Mutating an antibody Fv against a YCII-related domain-containing protein

Target, a YCII-related domain-containing protein (possibly one domain of it): MTQSFFLIQYVQTGSNALREEKRGEHIAYRKGLGEALALAGPLLDDEGRPVGSVIILAAGSKADADRLATGDPFVEAGLLALESIKPMRIAAMVPPRP

Starting Fv, numbered sequentially along each chain: VH: EVKLLESGGGLVQPGGSQKLSCAASGFKFRRYTMSWVRQAPGKGLEWIGEIIPGPGGINYTPSLKDKFIISRDNAKNTLYLQMSKVRSEDTALYYCAREGDGSLVYWGQGTTLTVSS VL: DIVMTQAAFSNPVTLGTSASISCRSSKSVETWTIFSDFYWYLQKPGQSPQLLIYQISKRASGVPDRFSSSGSGTDFTLRISRVEAEDVGVYYCAQQEYKTLTFGGGTKLEIK

Modelled complex:
Amino acid sequence: MTQSFFLIQYVQTGSNALREEKRGEHIAYRKGLGEALALAGPLLDDEGRPVGSVIILAAGSKADADRLATGDPFVEAGLLALESIKPMRIAAMVPPRP
Amino acid sequence: EVKLLESGGGLVQPGGSQKLSCAASGFKFRRYTMSWVRQAPGKGLEWIGEIIPGPGGINYTPSLKDKFIISRDNAKNTLYLQMSKVRSEDTALYYCAREGDGSLVYWGQGTTLTVSS
Amino acid sequence: DIVMTQAAFSNPVTLGTSASISCRSSKSVETWTIFSDFYWYLQKPGQSPQLLIYQISKRASGVPDRFSSSGSGTDFTLRISRVEAEDVGVYYCAQQEYKTLTFGGGTKLEIK
Repeated sequence: MTQSFFLIQYVQTGSNALREEKRGEHIAYRKGLGEALALAGPLLDDEGRPVGSVIILAAGSKADADRLATGDPFVEAGLLALESIKPMRIAAMVPPRP
Repeated sequence: EVKLLESGGGLVQPGGSQKLSCAASGFKFRRYTMSWVRQAPGKGLEWIGEIIPGPGGINYTPSLKDKFIISRDNAKNTLYLQMSKVRSEDTALYYCAREGDGSLVYWGQGTTLTVSS
Repeated sequence: DIVMTQAAFSNPVTLGTSASISCRSSKSVETWTIFSDFYWYLQKPGQSPQLLIYQISKRASGVPDRFSSSGSGTDFTLRISRVEAEDVGVYYCAQQEYKTLTFGGGTKLEIK
């Protein structure tokens, strides 16, 4: 294993209105992760409303993954709170289709 | 109130160099992606590139990558566009713009660069 | 490289009627990712561009509901109902694809 991945889960602690307001800063953060970002998206309730977020990051250590994950403007704004970081291996990925 | 003011345009000889500035106010400049867009006389909009906050990097329209250098000074709330070896095709109105959620929501009034023929 | 194609002119329209402006992209817009997106901008005579539409169909703040946008994949349409004199200008489509933004050539809306 030459590259380590971390599954990072957040719980949403702010409103969906705030999430929409801060979306531009969040997109810039995600662009800045570059090739380290393997997957990202909101976690949804049964009605399709955001209740959290998940990302999968390539990082050299759990401490590096934590630093990258908490650098999200959504965390600074109090919109997301870090819930867990777990090392993982990616075994398959298939892009979504419309 | 978000304000963007470009400066540094004017007349430049072919082959010369020029540096344009964009003074920003009314928002936390260091936290936003900033873009340069140009418009040649009578022509459409052409995105030059963007600079992402922090270590996020600089992205360019590929065909323009070797002509322009985008930089920023967060202490001065100023965005820069350095150009070299200018040609008559670089004559244009140059806008700076602030990215919203991937879109360019706030635009300056532009500064005109004229490359003498 | 992404190429976005628009006709240079719309047919001139009568005030109060509808106008449509089309845009075709050489690369599909993908709705499942935040790195792929589609916009409409308006540049009124003598003014800086202004954002009209983002995320294909969402109106930017302050944009009247007589502007609407639809489309998917590579084909997109901006519709203006009840055209007003202030709507005169050049309409640009634009596409975000990963780290680049590309504008269309622009379509000039004229009132007859």

All structures and outcomes here were computed, so each verdict reflects a modelled interface and not a laboratory measurement.

Variant 1. The first mutation put arginine in place of heavy-chain Tyr32, which lay against target Glu25 and hydrogen-bonded to it. With arginine introduced, binding was predicted to improve, and this became the working design. Arg32 formed a salt bridge with Glu25, so pairing opposite charges probably helped, even though heavy-chain Glu99 lost its bridge to target Lys31.

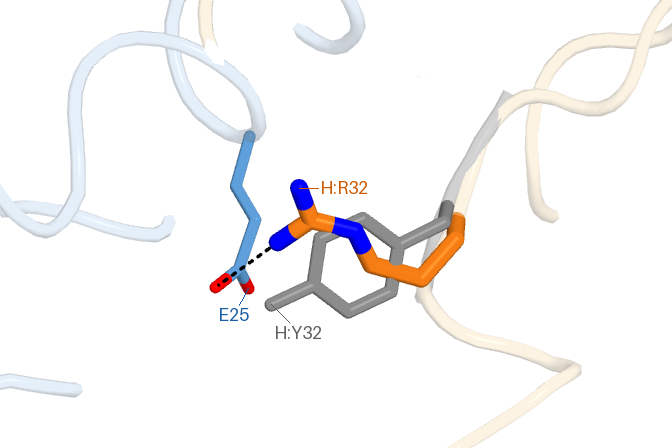
Arginine in place of heavy-chain Tyr32 near target Glu25, with the old side chain gray, the new one orange and target residues blue. Here and below, any dashes link polar atoms that lie close in one sampled model; a bond that most other predictions lack is treated as absent in the text.

Variant 2. Tyrosine went in place of heavy-chain Pro53, which only grazed target Ala28. The prediction was a regression from the working design. Tyr53 reached target Pro73, but light-chain Phe35 lost contact with target Leu37. The larger ring may have shifted how the Fv sat.

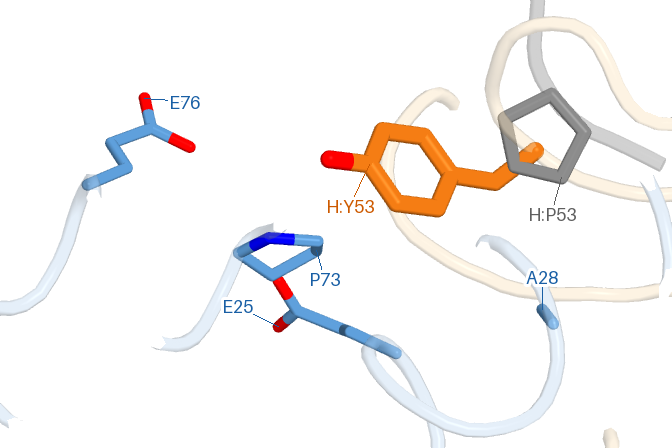
Tyrosine in place of heavy-chain Pro53, with target Glu25, Ala28, Pro73 and Glu76.

Variant 3. Two heavy-chain mutations came together: proline in place of Glu50, which had a salt bridge to target Lys31, and serine in place of Gly102, which brushed target Gly24. For this variant, predicted binding deteriorated sharply, and the complex could not be modelled reliably. Losing the bridge or distorting a strand with proline could explain it, but neither mutation was tested alone.

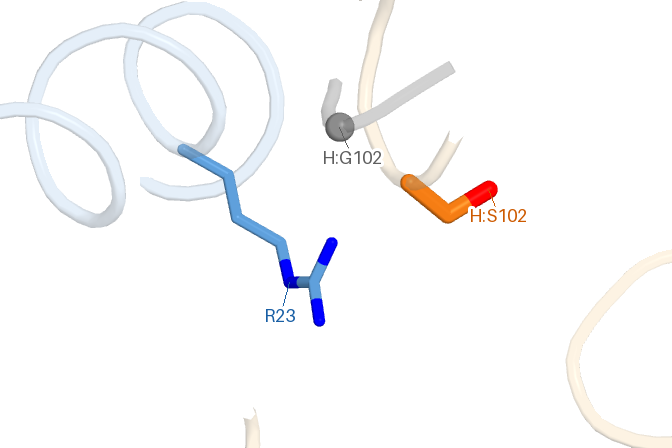
Serine in place of heavy-chain Gly102, with target Arg23.

Variant 4. Arginine was tried in place of heavy-chain Gly102, the residue that brushed target Gly24. Binding was expected to stay about the same, and the glycine was kept. Arg102 settled against target Ile27 while light-chain Ile34 lost that contact, and the salt bridge to target Glu25 passed from heavy-chain Arg32 to Arg31. These exchanges probably cancelled out.

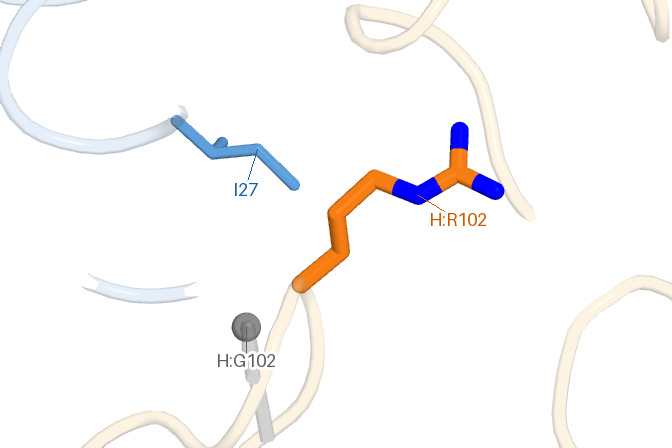
Arginine in place of heavy-chain Gly102, with target Ile27.

Variant 5. Proline went in place of heavy-chain Thr33, which had marginal contact with target Ala28. The model gave essentially no change from the working design, so threonine stayed. Pro33 fitted more closely against Ala28, but heavy-chain Glu99 eased away from target Gly24, apparently leaving little net gain.

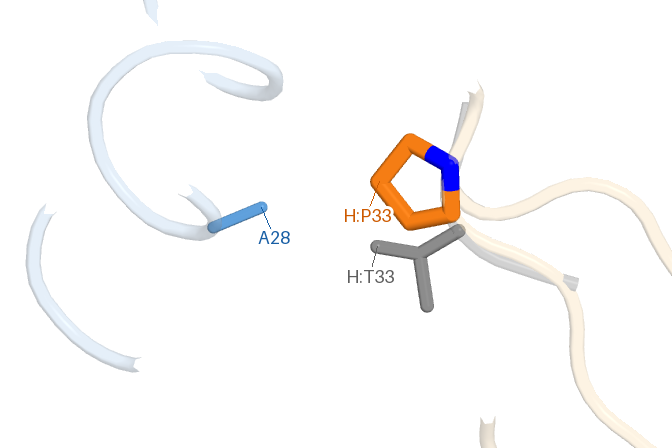
Proline in place of heavy-chain Thr33, with target Ala28.

Variant 6. Valine was put in place of light-chain Phe35, whose ring rested against target Arg30, Lys31 and Leu37. Predicted binding fell steeply, and no dependable placement of the Fv emerged. Valine was probably too short to span the leucine and the greasy stems of the arginine and lysine.

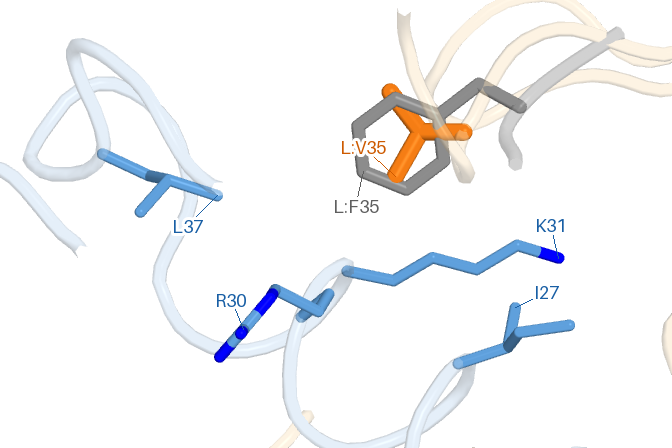
Valine in place of light-chain Phe35, with target Ile27, Arg30, Lys31 and Leu37.

Variant 7. Phenylalanine went in place of heavy-chain Arg32, which lay along target Glu25 and paired with its charge. With this mutation, binding was predicted to weaken. Phe32 still touched Glu25 but could offer neither a salt bridge nor a hydrogen bond, suggesting that this acid favored a polar partner. A restored bridge from heavy-chain Glu99 to target Lys31 did not compensate.

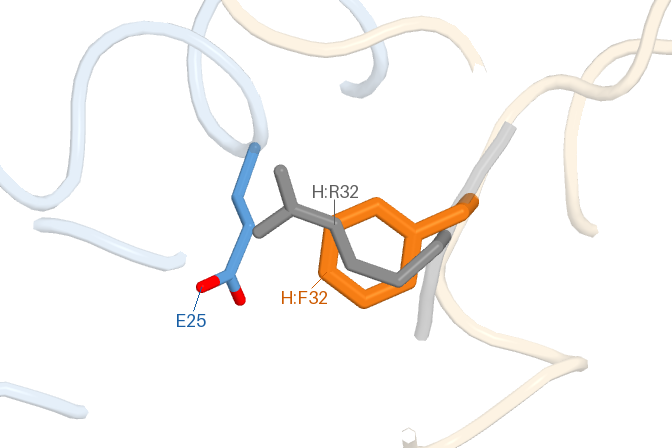
Phenylalanine in place of heavy-chain Arg32, with target Glu25.

Variant 8. Glutamate was introduced in place of light-chain Ile34, which sat against target Ile27 and Arg30. The computed result was an improvement, and it became the working design. Glu34 kept both contacts and added a salt bridge to Arg30, while light-chain Phe35 also reached Ile27. Glutamate likely suited this spot because its carbon stem could cover the isoleucine while its tip met the positive charge.

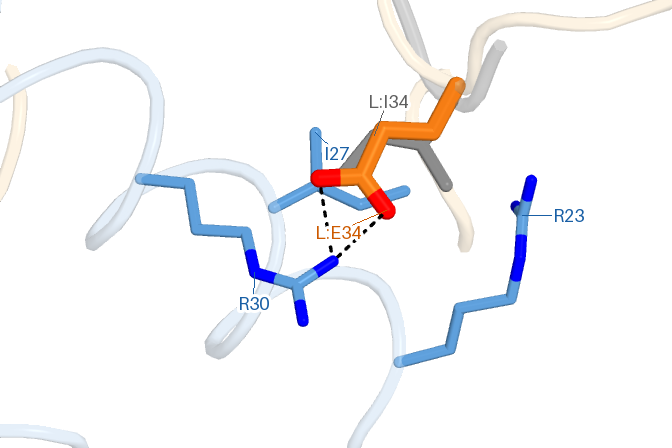
Glutamate in place of light-chain Ile34, with target Arg23, Ile27 and Arg30.

Variant 9. Glutamine went in place of light-chain Glu34, which touched target Ile27 and formed the bridge to Arg30. For this variant, modelled binding deteriorated. Gln34 stayed against Ile27 but lost Arg30. Since glutamine is nearly the same shape as glutamate, the missing charge was the likely cause.

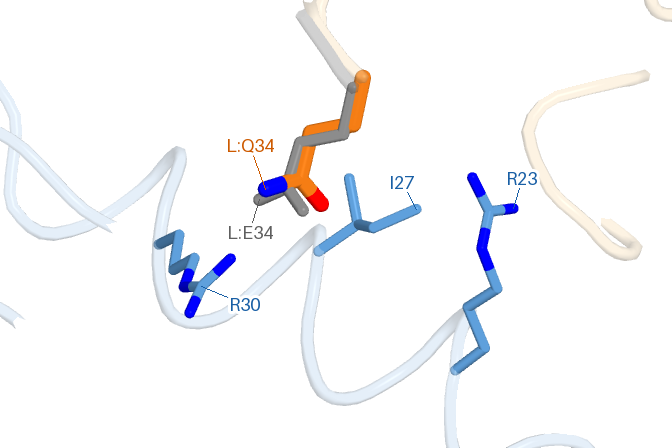
Glutamine in place of light-chain Glu34, with target Arg23, Ile27 and Arg30.

Variant 10. This combined glutamine in place of heavy-chain Glu99, which skimmed target Gly24 and Glu25, with glutamate in place of light-chain Gln96, which skimmed target Lys31. Binding was predicted to hold about level, and the pair was not adopted. Gln99 made no lasting contact, while Glu96 formed a salt bridge to Lys31. Light-chain Lys99 lost its contact with that lysine, which may have offset any gain.

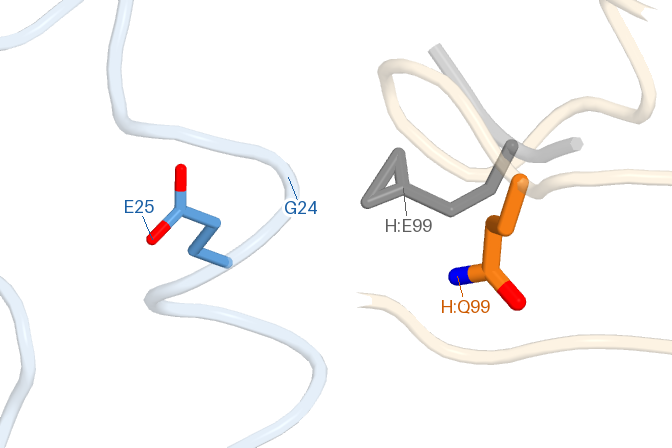
Glutamine in place of heavy-chain Glu99, with target Gly24 and Glu25.

Variant 11. Leucine was tried in place of light-chain Glu34, the partner of target Ile27 and Arg30. The prediction was a step down from the working design. Leu34 held only Ile27, and new contacts from heavy-chain Asp101 and light-chain Gln55 to target Arg23 did not make up the difference. Isoleucine, glutamine and leucine had all trailed glutamate, pointing again to its negative charge.

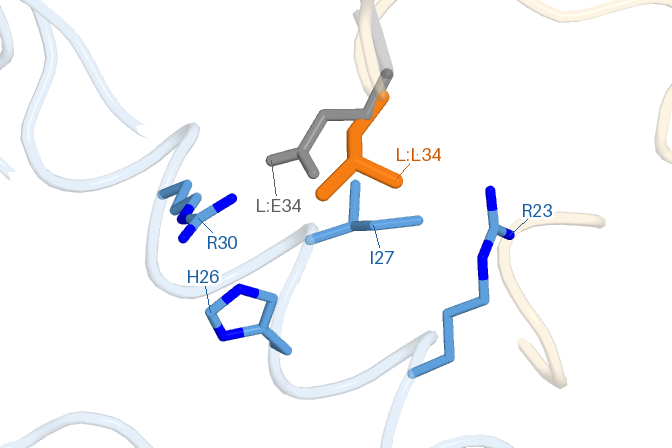
Leucine in place of light-chain Glu34, with target Arg23, His26, Ile27 and Arg30.

Variant 12. The heavy chain received isoleucine in place of Thr33, which grazed target Ala28, and glutamine in place of Glu99, which grazed target Gly24 and Glu25. Predicted binding improved, and both mutations entered the working design. Ile33 nestled against target Ala28 and Lys31, Gln99 had no persistent contact, and heavy-chain Arg31 took over the Glu25 salt bridge from Arg32. Better nonpolar contact and removal of an acid near Glu25 were both plausible reasons, but neither mutation was isolated.

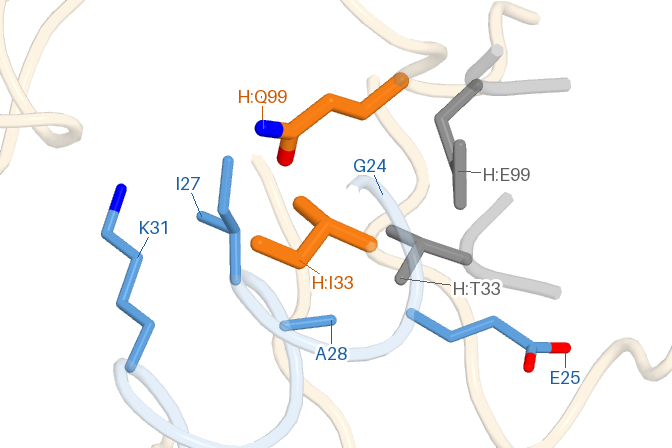
Isoleucine in place of heavy-chain Thr33 and glutamine in place of heavy-chain Glu99, with target Gly24, Glu25, Ile27, Ala28 and Lys31.

Variant 13. The light chain received leucine in place of Glu30, which had no regular target contact, and glutamate in place of Gln96, which skimmed target Lys31. With both introduced, binding was expected to weaken. Leu30 just reached target Pro98 and Glu96 again bridged to Lys31, but light-chain Phe35 lost target Ile27. The blame could not be divided, though neither variant containing this extra bridge had come out ahead.

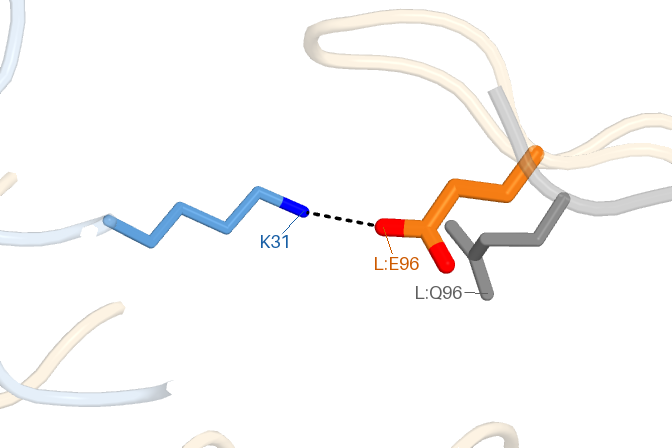
Glutamate in place of light-chain Gln96, with target Lys31.

Variant 14. The heavy-chain mutations were tyrosine in place of Arg32, now lying against target Gly24 and Glu25, and serine in place of Pro55, which brushed target Gly32. The model showed no real change, and the working design stood. Tyr32 hydrogen-bonded to Glu25, Ser55 made a backbone hydrogen bond with Gly32, and heavy-chain Lys28 bridged to target Glu76. Arg32 may have mattered less once Arg31 held the Glu25 bridge, or the new bonds may have masked its loss.

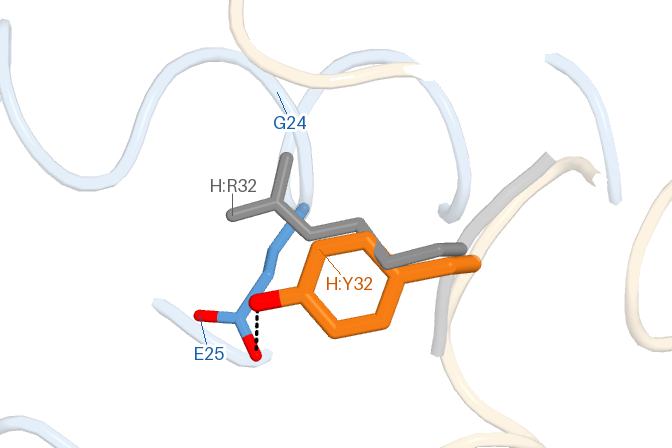
Tyrosine in place of heavy-chain Arg32, with target Gly24 and Glu25.

Variant 15. Aspartate went in place of light-chain Thr33, which had no consistent contact with the target. For this variant, predicted binding deteriorated severely. Asp33 made no stable contact either, and light-chain Phe35 lost target Leu37. The contacts did not explain so large a drop, though an acid next to light-chain Glu34 might have disturbed the loop.

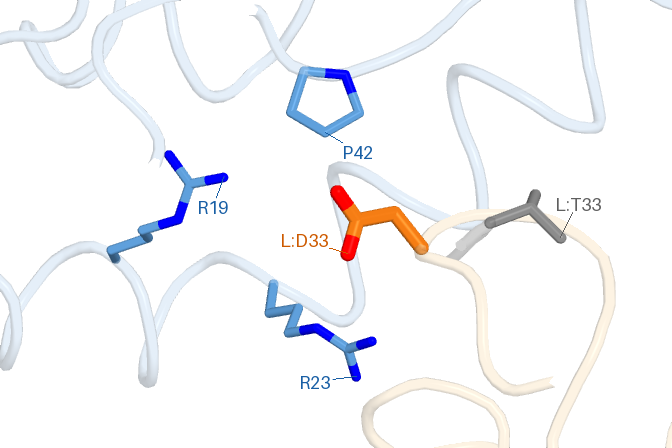
Aspartate in place of light-chain Thr33, with the old binder laid onto the new pose and target Arg19, Arg23 and Pro42 drawn.

Variant 16. Alanine was put in place of heavy-chain Ile52, which rested against target Lys31. Binding was predicted to stay about the same, so isoleucine was retained. Ala52 still touched Lys31, and light-chain Lys99 gained a salt bridge to target Glu35. The extra bulk of isoleucine seemed dispensable here.

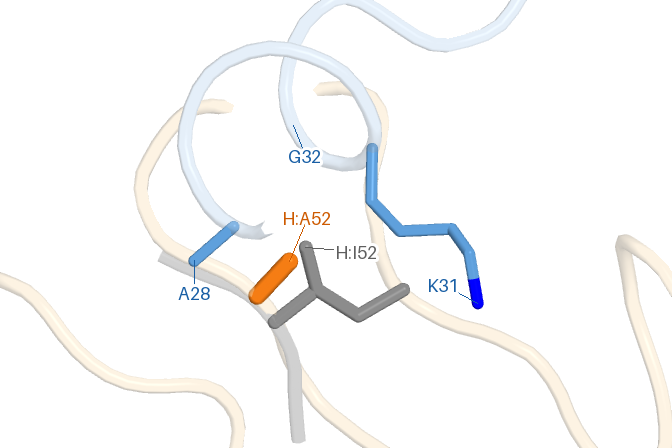
Alanine in place of heavy-chain Ile52, with target Ala28, Lys31 and Gly32.

The best design was variant 12, carrying heavy-chain Arg32, Ile33 and Gln99 and light-chain Glu34. It was predicted to bind far better than the starting Fv, with moderate confidence in the modelled interface.

Final Fv: VH: EVKLLESGGGLVQPGGSQKLSCAASGFKFRRRIMSWVRQAPGKGLEWIGEIIPGPGGINYTPSLKDKFIISRDNAKNTLYLQMSKVRSEDTALYYCARQGDGSLVYWGQGTTLTVSS VL: DIVMTQAAFSNPVTLGTSASISCRSSKSVETWTEFSDFYWYLQKPGQSPQLLIYQISKRASGVPDRFSSSGSGTDFTLRISRVEAEDVGVYYCAQQEYKTLTFGGGTKLEIK

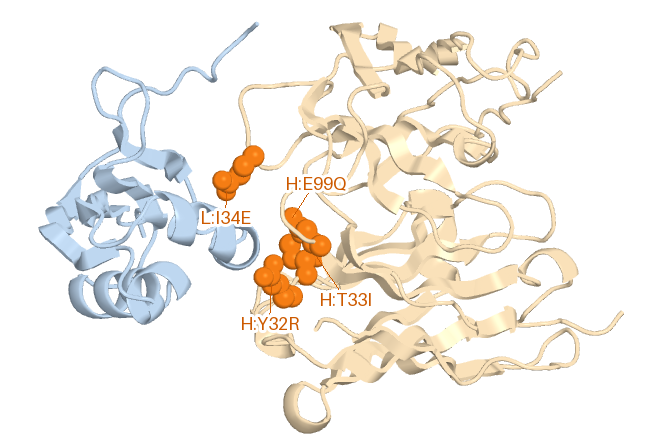
The whole final complex, with the target pale blue, the binder pale orange and side chains that differ from the start as orange spheres.

For this target, the predictions favored matching the charges along the helix from Arg23 to Lys31 while covering its nonpolar surface. The clearest preferences were in the first light-chain loop: glutamate at 34 for target Arg30, and a large nonpolar ring at 35 across target Ile27, Arg30, Lys31 and Leu37. Target Glu25 and Glu76 were best served by positive partners, supplied by heavy-chain Arg31 with Arg32 alongside. Heavy-chain Ile33 over target Ala28 and Lys31 was favored together with neutral Gln99. Heavy-chain Glu50 and Asp101 paired with target Lys31 and Arg23 respectively, and light-chain Trp32 covered target Pro96, though none was tested alone.

The predictions argued against a neutral residue at light-chain 34, valine at light-chain 35, aspartate at light-chain 33, phenylalanine at heavy-chain 32, tyrosine at heavy-chain 53, and heavy-chain Pro50 combined with Ser102. Adding another acid for target Lys31 showed no benefit in the combinations tried.